Biochemist: The target is a DUF4254 domain-containing protein from Cellulomonas: MPILWCAHTDADQRGLLEALADWVSWLKDRYRLDHRVVPECWAQHSELVEELSALHLAWQVAYASTSPADAALTWHERFAMARIRFGDWVARTGCRPDAHRPPL

The starting nanobody, numbered sequentially like the target, is: EVQLVESGGGLVQPGGSLRLSCAASGRTSRISEMGWFRQAPGQEREFVALILVGYDITDYSDSAKGRFTISRDNAKNTVYLQMNSLKPEDTGVYFCAATTYRDEGYAYWGQGTQVTVSS

This is the structural model for those sequences.
């Protein structure tokens, strides 16, 4: 089930965002993602939050103890496509490594 | 570091119910999955139920499906196992376990709580 952010209380949203942020930090380190794919301000871009949340959920399902052995391969395929979308979305924001540029 | 403490075990008659609790503490934001396992004397530890933390997706062993429900209280960092229609073969030590996205497999285990279903 994907996250429906607007259906959560403010406290619930903060908790979900904290968990997502911890996972995104791990993801950036594990896969060596730089700011052109996941900028420091990613949490301020709703499309990045939505896609990263979907990847996080899919990752948990793919790596769940009861999942089929090949589930992680499918996740990596989807992640490869997501990285392309991230690059495109981030390029359109105009954000710099140390400076968020608010959307129009 | 994650610490897990189980409670709620006890003696119950066949057909009865128990609710186990597992309180998680420490760096709980890193937990990706929590589960319940059980072990009868002389047997290998067997999977009972799991929950994917944050999204609350669940899965069950064949023996637990339909009788047991795993759930989570996000505000308390606590996972529950509601066990209904208990049978003598459900007797054993029930362990709460957790993993993080930084670990391989279940890295954190509680001390276990005894469940005895006796006619």

Structural biologist: Every structure and outcome here comes from a computed model of the complex, and none is measured.

Biochemist: The first design combines R30Y in CDR1, G54F in CDR2 and Y101L in CDR3. What happens?

Structural biologist: R30 and G54 only graze target D22 and L16, respectively. Y101 lies against target D22, W23, W26 and W59, hydrogen-bonding to the backbone of the first two. Predicted affinity falls, and no reliable pose emerges. Leucine may suit those tryptophans less than a ring does, but any of the swaps could be responsible.

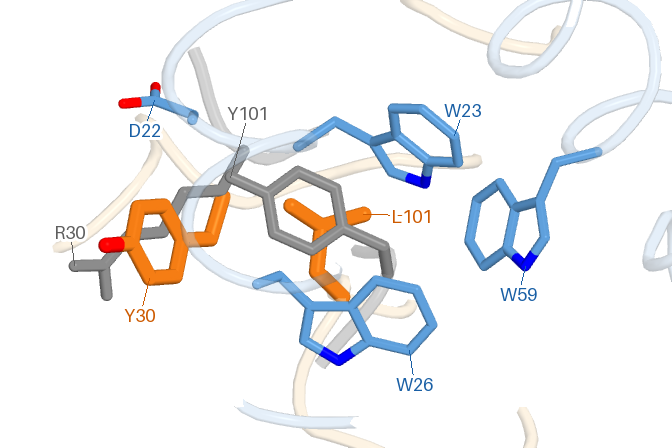
Y101L and R30Y are shown with target D22, W23, W26 and W59, with old side chains gray, new ones orange and target residues blue. Each close-up shows one of several predicted models, with close polar atoms joined by dashes; the text counts only contacts that most of the models share.

Biochemist: What about Y55V with Y101M?

Structural biologist: Besides Y101, this replaces the CDR2 tyrosine that contacts target I3, H56, L57 and Q60 and hydrogen-bonds to H56 and the S53 backbone. Again predicted affinity falls, leaving the placement uncertain. Removing two well-connected rings probably costs too much contact. The starting sequence remains the working design.

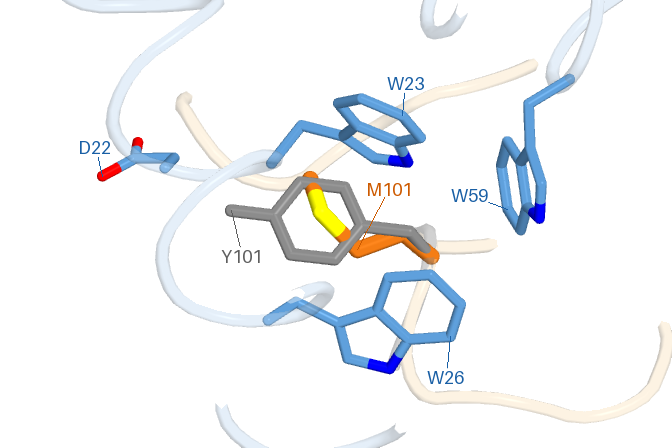
Y101M is shown with target D22, W23, W26 and W59.

Biochemist: And V53G with R102Y?

Structural biologist: V53 hydrogen-bonds through its backbone to target Q60, and R102 rests on target W26. Predicted affinity rises, making this the working design. G53 keeps the bond, which needs no side chain, and Y102 offers W26 an aromatic partner. Binder Y101 gains hydrogen bonds to target W26 and H56 and loses one to D22, while binder S32 loses its bond to Q60. Either swap could drive the gain.

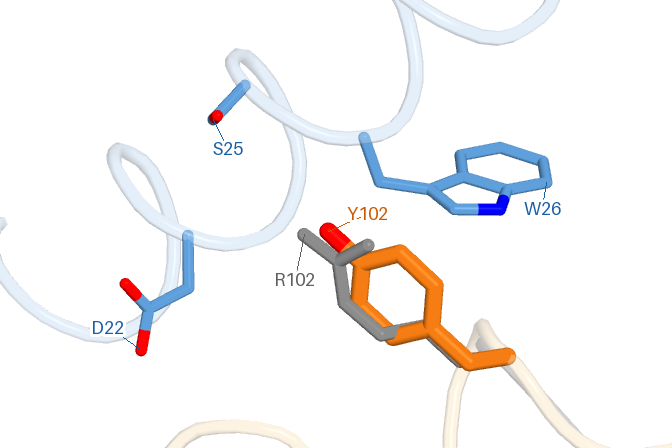
R102Y is shown with target D22, S25 and W26.

Biochemist: How do G54V and T99K fare?

Structural biologist: G54 hardly reaches target L16, and T99 in CDR3 has no lasting contact. The pair raises predicted affinity and joins the working design. V54 meets target L16 and A19, K99 hydrogen-bonds to target S65, and binder S29 now touches target E18. Both added reach and extra nonpolar contact plausibly help.

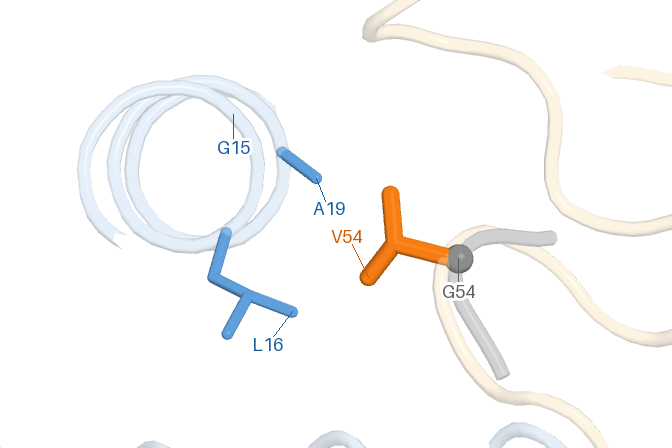
G54V is shown with target G15, L16 and A19.

Biochemist: Suppose the swaps are L50D and Y101D?

Structural biologist: L50 in CDR2 leans on target T66. Y101 still sits among the target's tryptophans, now hydrogen-bonding to A19, W26 and H56. Predicted affinity falls steeply, with no dependable pose. Both swaps put charge where larger, uncharged side chains packed, and D101 might repel target D22.

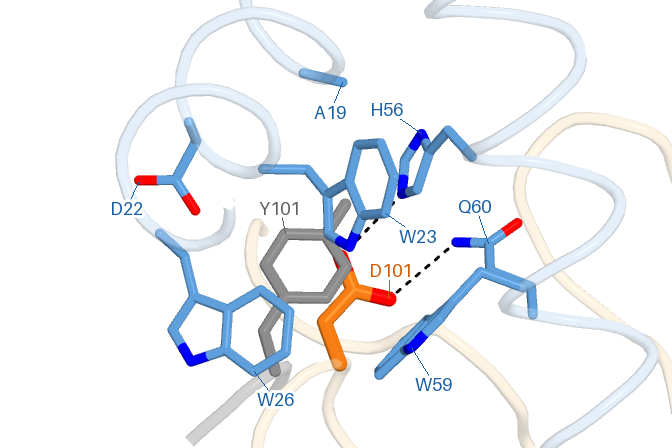
Y101D is shown with target A19, D22, W23, W26, H56, W59 and Q60.

Biochemist: What do R30K and L50W do?

Structural biologist: R30 by now rests against target D22, and L50 against T66. Predicted affinity holds about level, so neither swap is kept. K30 preserves its contact, while W50 touches target A64 and hydrogen-bonds to T66. Binder K99 gains a bond to the target's Y63 backbone, but binder L52 and D59 stop packing against A64 and T66, respectively. Gains and losses may cancel.

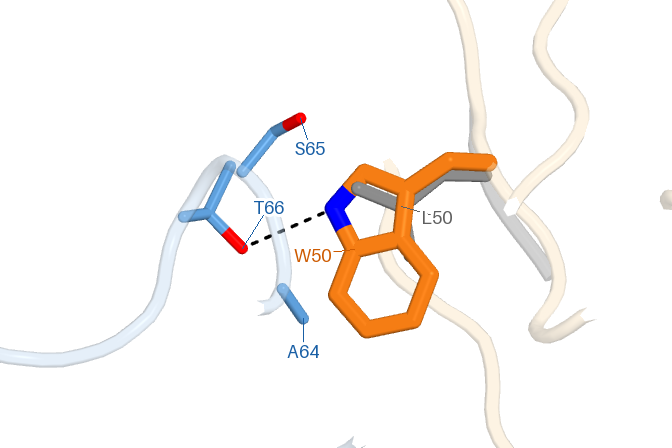
L50W is shown with target A64, S65 and T66.

Biochemist: What about L52Q, G53D and D59K, all in CDR2?

Structural biologist: L52 covers target Q60, V61 and A64, G53 makes its backbone bond to Q60, and binder D59 touches and hydrogen-bonds to target T66. There is a large fall in predicted affinity and no trustworthy pose. A polar replacement for leucine, an added charge and a charge reversal are all possible causes.

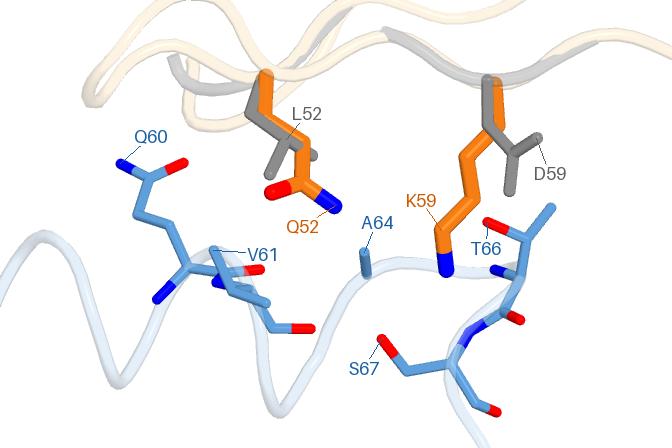
L52Q and D59K, laid onto the earlier design's pose, are shown with target Q60, V61, A64, T66 and S67.

Biochemist: And E33D with L50R?

Structural biologist: E33 in CDR1 hydrogen-bonds to both the side chain and backbone of target S65, next to L50's partner T66. Predicted affinity falls sharply, and the complex is left uncertain. The shorter aspartate may not reach S65, or arginine's charge may fit poorly beside T66.

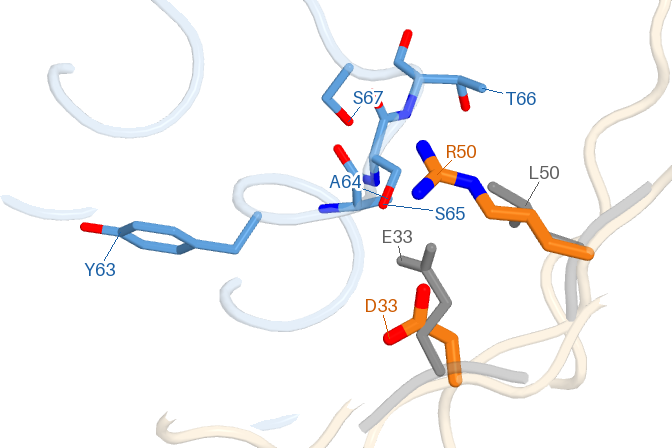
E33D and L50R, laid onto the earlier design's pose, are shown with target Y63, A64, S65, T66 and S67.

Biochemist: How does Y55W go with Y106M?

Structural biologist: Y55 contacts target I3, H56, L57 and Q60 and hydrogen-bonds to H56, while Y106 in CDR3 just brushes target S65. Predicted affinity falls a long way. W55 keeps the other three partners but loses H56, and M106 makes no stable contact. Binder Y101 also loses its H56 bond, and K99 switches from target S65 to Y63. Tyrosine's hydroxyl may matter at 55, though Y106M could contribute.

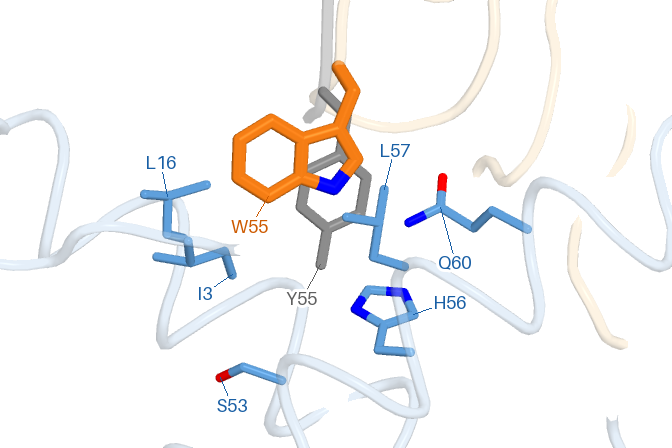
Y55W is shown with target I3, L16, S53, H56, L57 and Q60.

Biochemist: What comes of L50F, L52M and Y106I?

Structural biologist: L50 touches target T66, L52 spans Q60, V61 and A64, and Y106 skims S65. The fall in predicted affinity is large, without a convincing pose. All three replacements are hydrophobic, so shape may matter, but there are no reliable contacts to explain it.

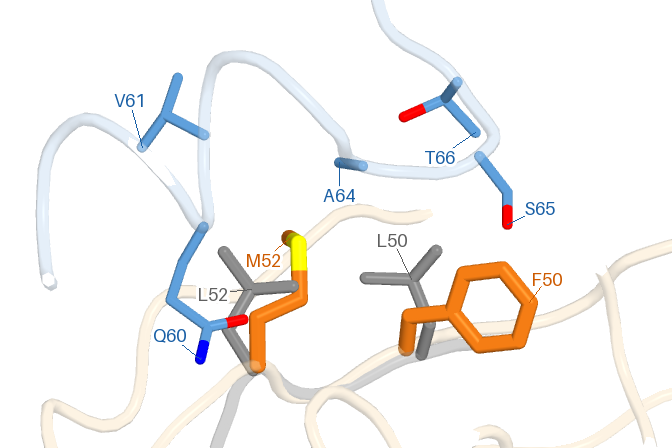
L52M and L50F are shown with target Q60, V61, A64, S65 and T66.

Biochemist: And S32R with Y101F?

Structural biologist: S32 in CDR1 scarcely touches target W59 and Q60, while Y101 both packs and hydrogen-bonds at the tryptophan patch. Predicted affinity falls. R32 reaches target W59 and bonds to the Y63 backbone, but binder R30 loses target D22. F101 keeps the packing and none of the hydrogen bonds, which suggests a ring alone may not suffice.

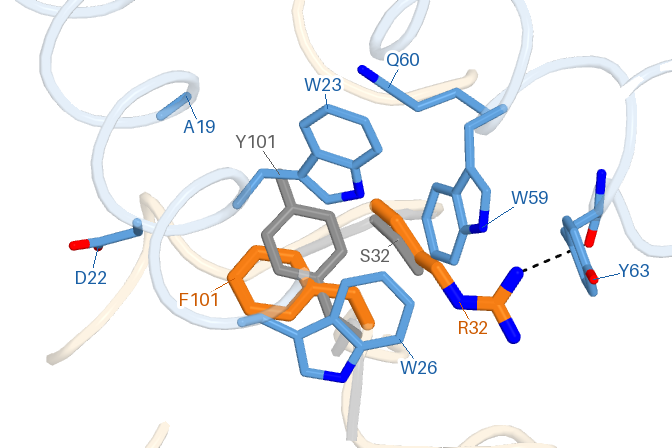
Y101F and S32R are shown with target A19, D22, W23, W26, W59, Q60 and Y63.

Biochemist: What if Y101D comes with D59E?

Structural biologist: Binder D59 bonds to target T66, and Y101 lies against target D22 and the tryptophans. Predicted affinity falls heavily, and the model settles on no clear pose. Both designs containing D101 fare this way, which casts suspicion on it, though neither isolates it.

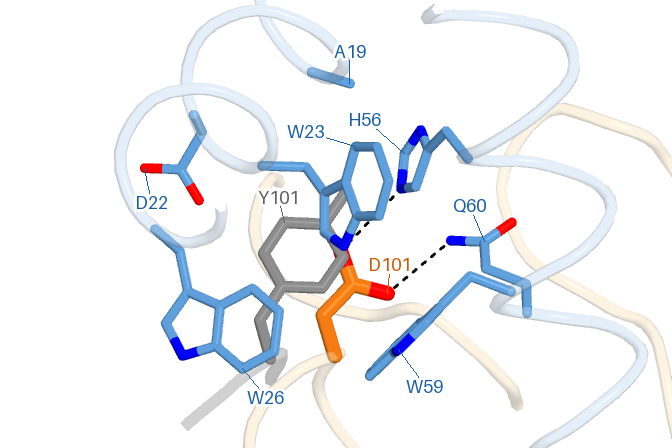
Y101D is shown with target A19, D22, W23, W26, H56, W59 and Q60.

Biochemist: How about R30S, I57V and Y101H?

Structural biologist: R30 and Y101 both touch target D22, with Y101 also against the tryptophans. Binder I57 in CDR2 only grazes target L57 and V61. Predicted affinity rises, and all three enter the working design. H101 keeps the packing and the W26 bond, trading bonds to target A19 and H56 for one to D22. The S30 backbone also bonds to D22, binder R27 forms a salt bridge with it, and S29 packs against it. Binder S32 gains target Q60, L52 loses A64, and V57 has no steady partner. The richer network around D22 is a likely reason, though no single swap can claim it.

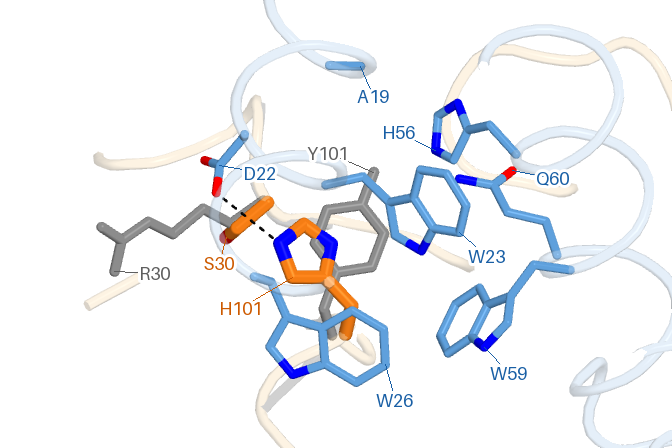
Y101H and R30S are shown with target A19, D22, W23, W26, H56, W59 and Q60.

Biochemist: What happens with L52Y, V54E and Y55V?

Structural biologist: L52 contacts target Q60 and V61, V54 covers L16 and A19, and Y55 holds its site around H56. Predicted affinity falls markedly. Y52 adds target A64, but E54 brings charge against I3, L16 and L57, and V55 touches only M1. Binder S30, S32 and F47 lose contacts too. Replacing the tyrosine and placing an acid on nonpolar surface probably both hurt.

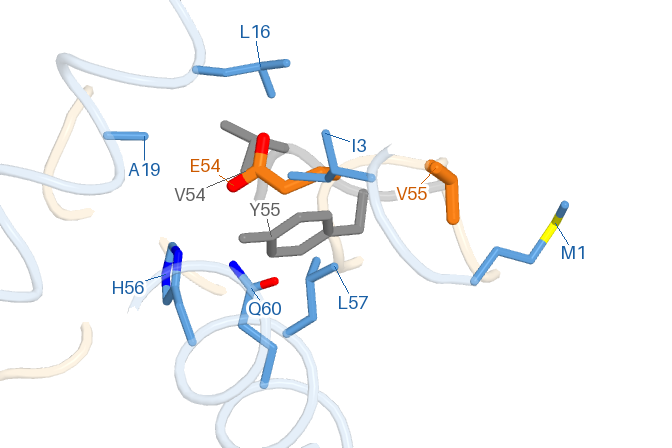
V54E and Y55V are shown with target M1, I3, L16, A19, H56, L57 and Q60.

Biochemist: And S32G with Y106Q?

Structural biologist: S32 now rests on target Q60, while Y106 remains at the fringe of S65. Predicted affinity falls substantially. Neither new residue holds a contact, and binder R27 and S29 lose target D22, although L52 regains A64 and Y102 adds W23 and W59. Glycine may loosen CDR1. Also, all three designs replacing Y106 fall far, hinting at a role its contacts don't explain.

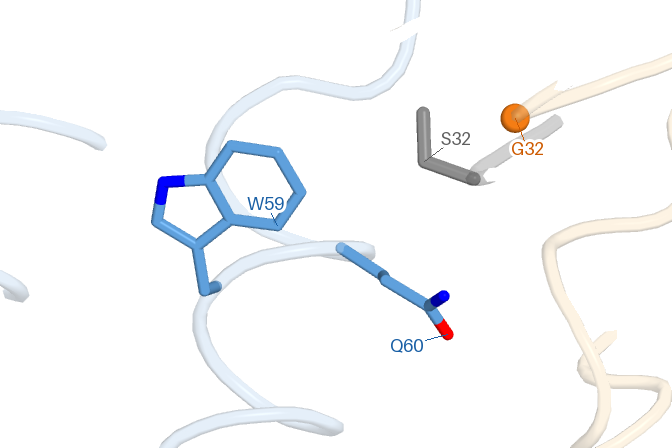
S32G is shown with target W59 and Q60.

Biochemist: What do R27Y and E33L give?

Structural biologist: In CDR1, R27 makes the salt bridge to target D22, and E33 the hydrogen bonds to S65. Predicted affinity falls greatly, and the nanobody adopts a different pose. Y27 touches and bonds to target E40, while L33 meets L17, E18 and A21. Losing two polar anchors may undo the earlier arrangement.

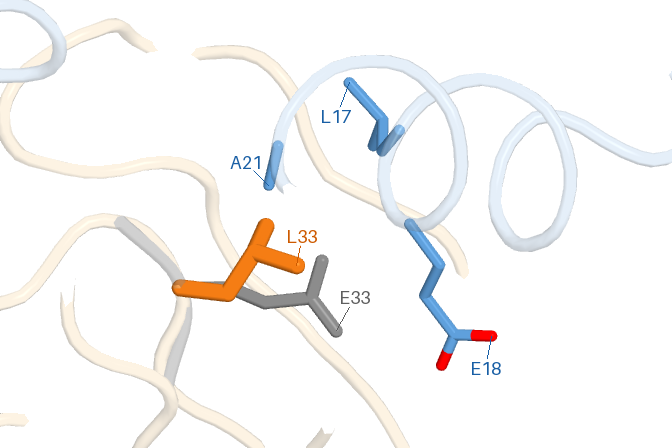
E33L is shown with target L17, E18 and A21, with the old binder laid onto the new pose.

Biochemist: Which design comes out best overall?

Structural biologist: The working design with R30S, V53G, G54V, I57V, T99K, Y101H and R102Y. Its modelled interface is confident, and its predicted affinity is far above the start's.

Its sequence is: EVQLVESGGGLVQPGGSLRLSCAASGRTSSISEMGWFRQAPGQEREFVALILGVYDVTDYSDSAKGRFTISRDNAKNTVYLQMNSLKPEDTGVYFCAAKTHYDEGYAYWGQGTQVTVSS

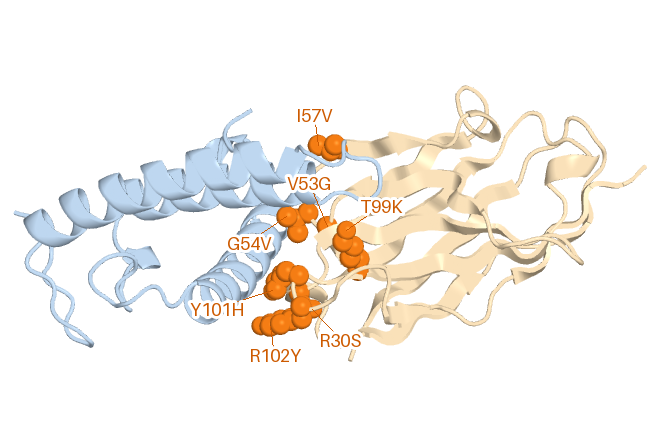
The whole final complex is shown with the target pale blue, the binder pale orange and side chains that differ from the start as orange spheres.

Biochemist: So what does this target want from a binder?

Structural biologist: The predictions favor rings against its W23, W26 and W59 patch: one that can also hydrogen-bond at binder position 101, histidine or tyrosine, with Y102 beside it. They favor polar partners for target D22, supplied by R27, S29, the S30 backbone and H101. In CDR2, they favor tyrosine at 55 for target H56 and its neighbors, a small hydrophobic residue at 54 for L16 and A19, leucine at 52 for Q60 and V61, and a backbone bond from 53 to Q60. Along target Y63 to T66, binder E33, D59 and K99 provide hydrogen bonds, while F47 and L50 provide packing.

The predictions argue against acids at 54 or 101, charge at 50, aliphatic side chains at 55 or 101, and replacing E33 or Y106. Every swap comes with others, so these preferences for individual positions remain inferences.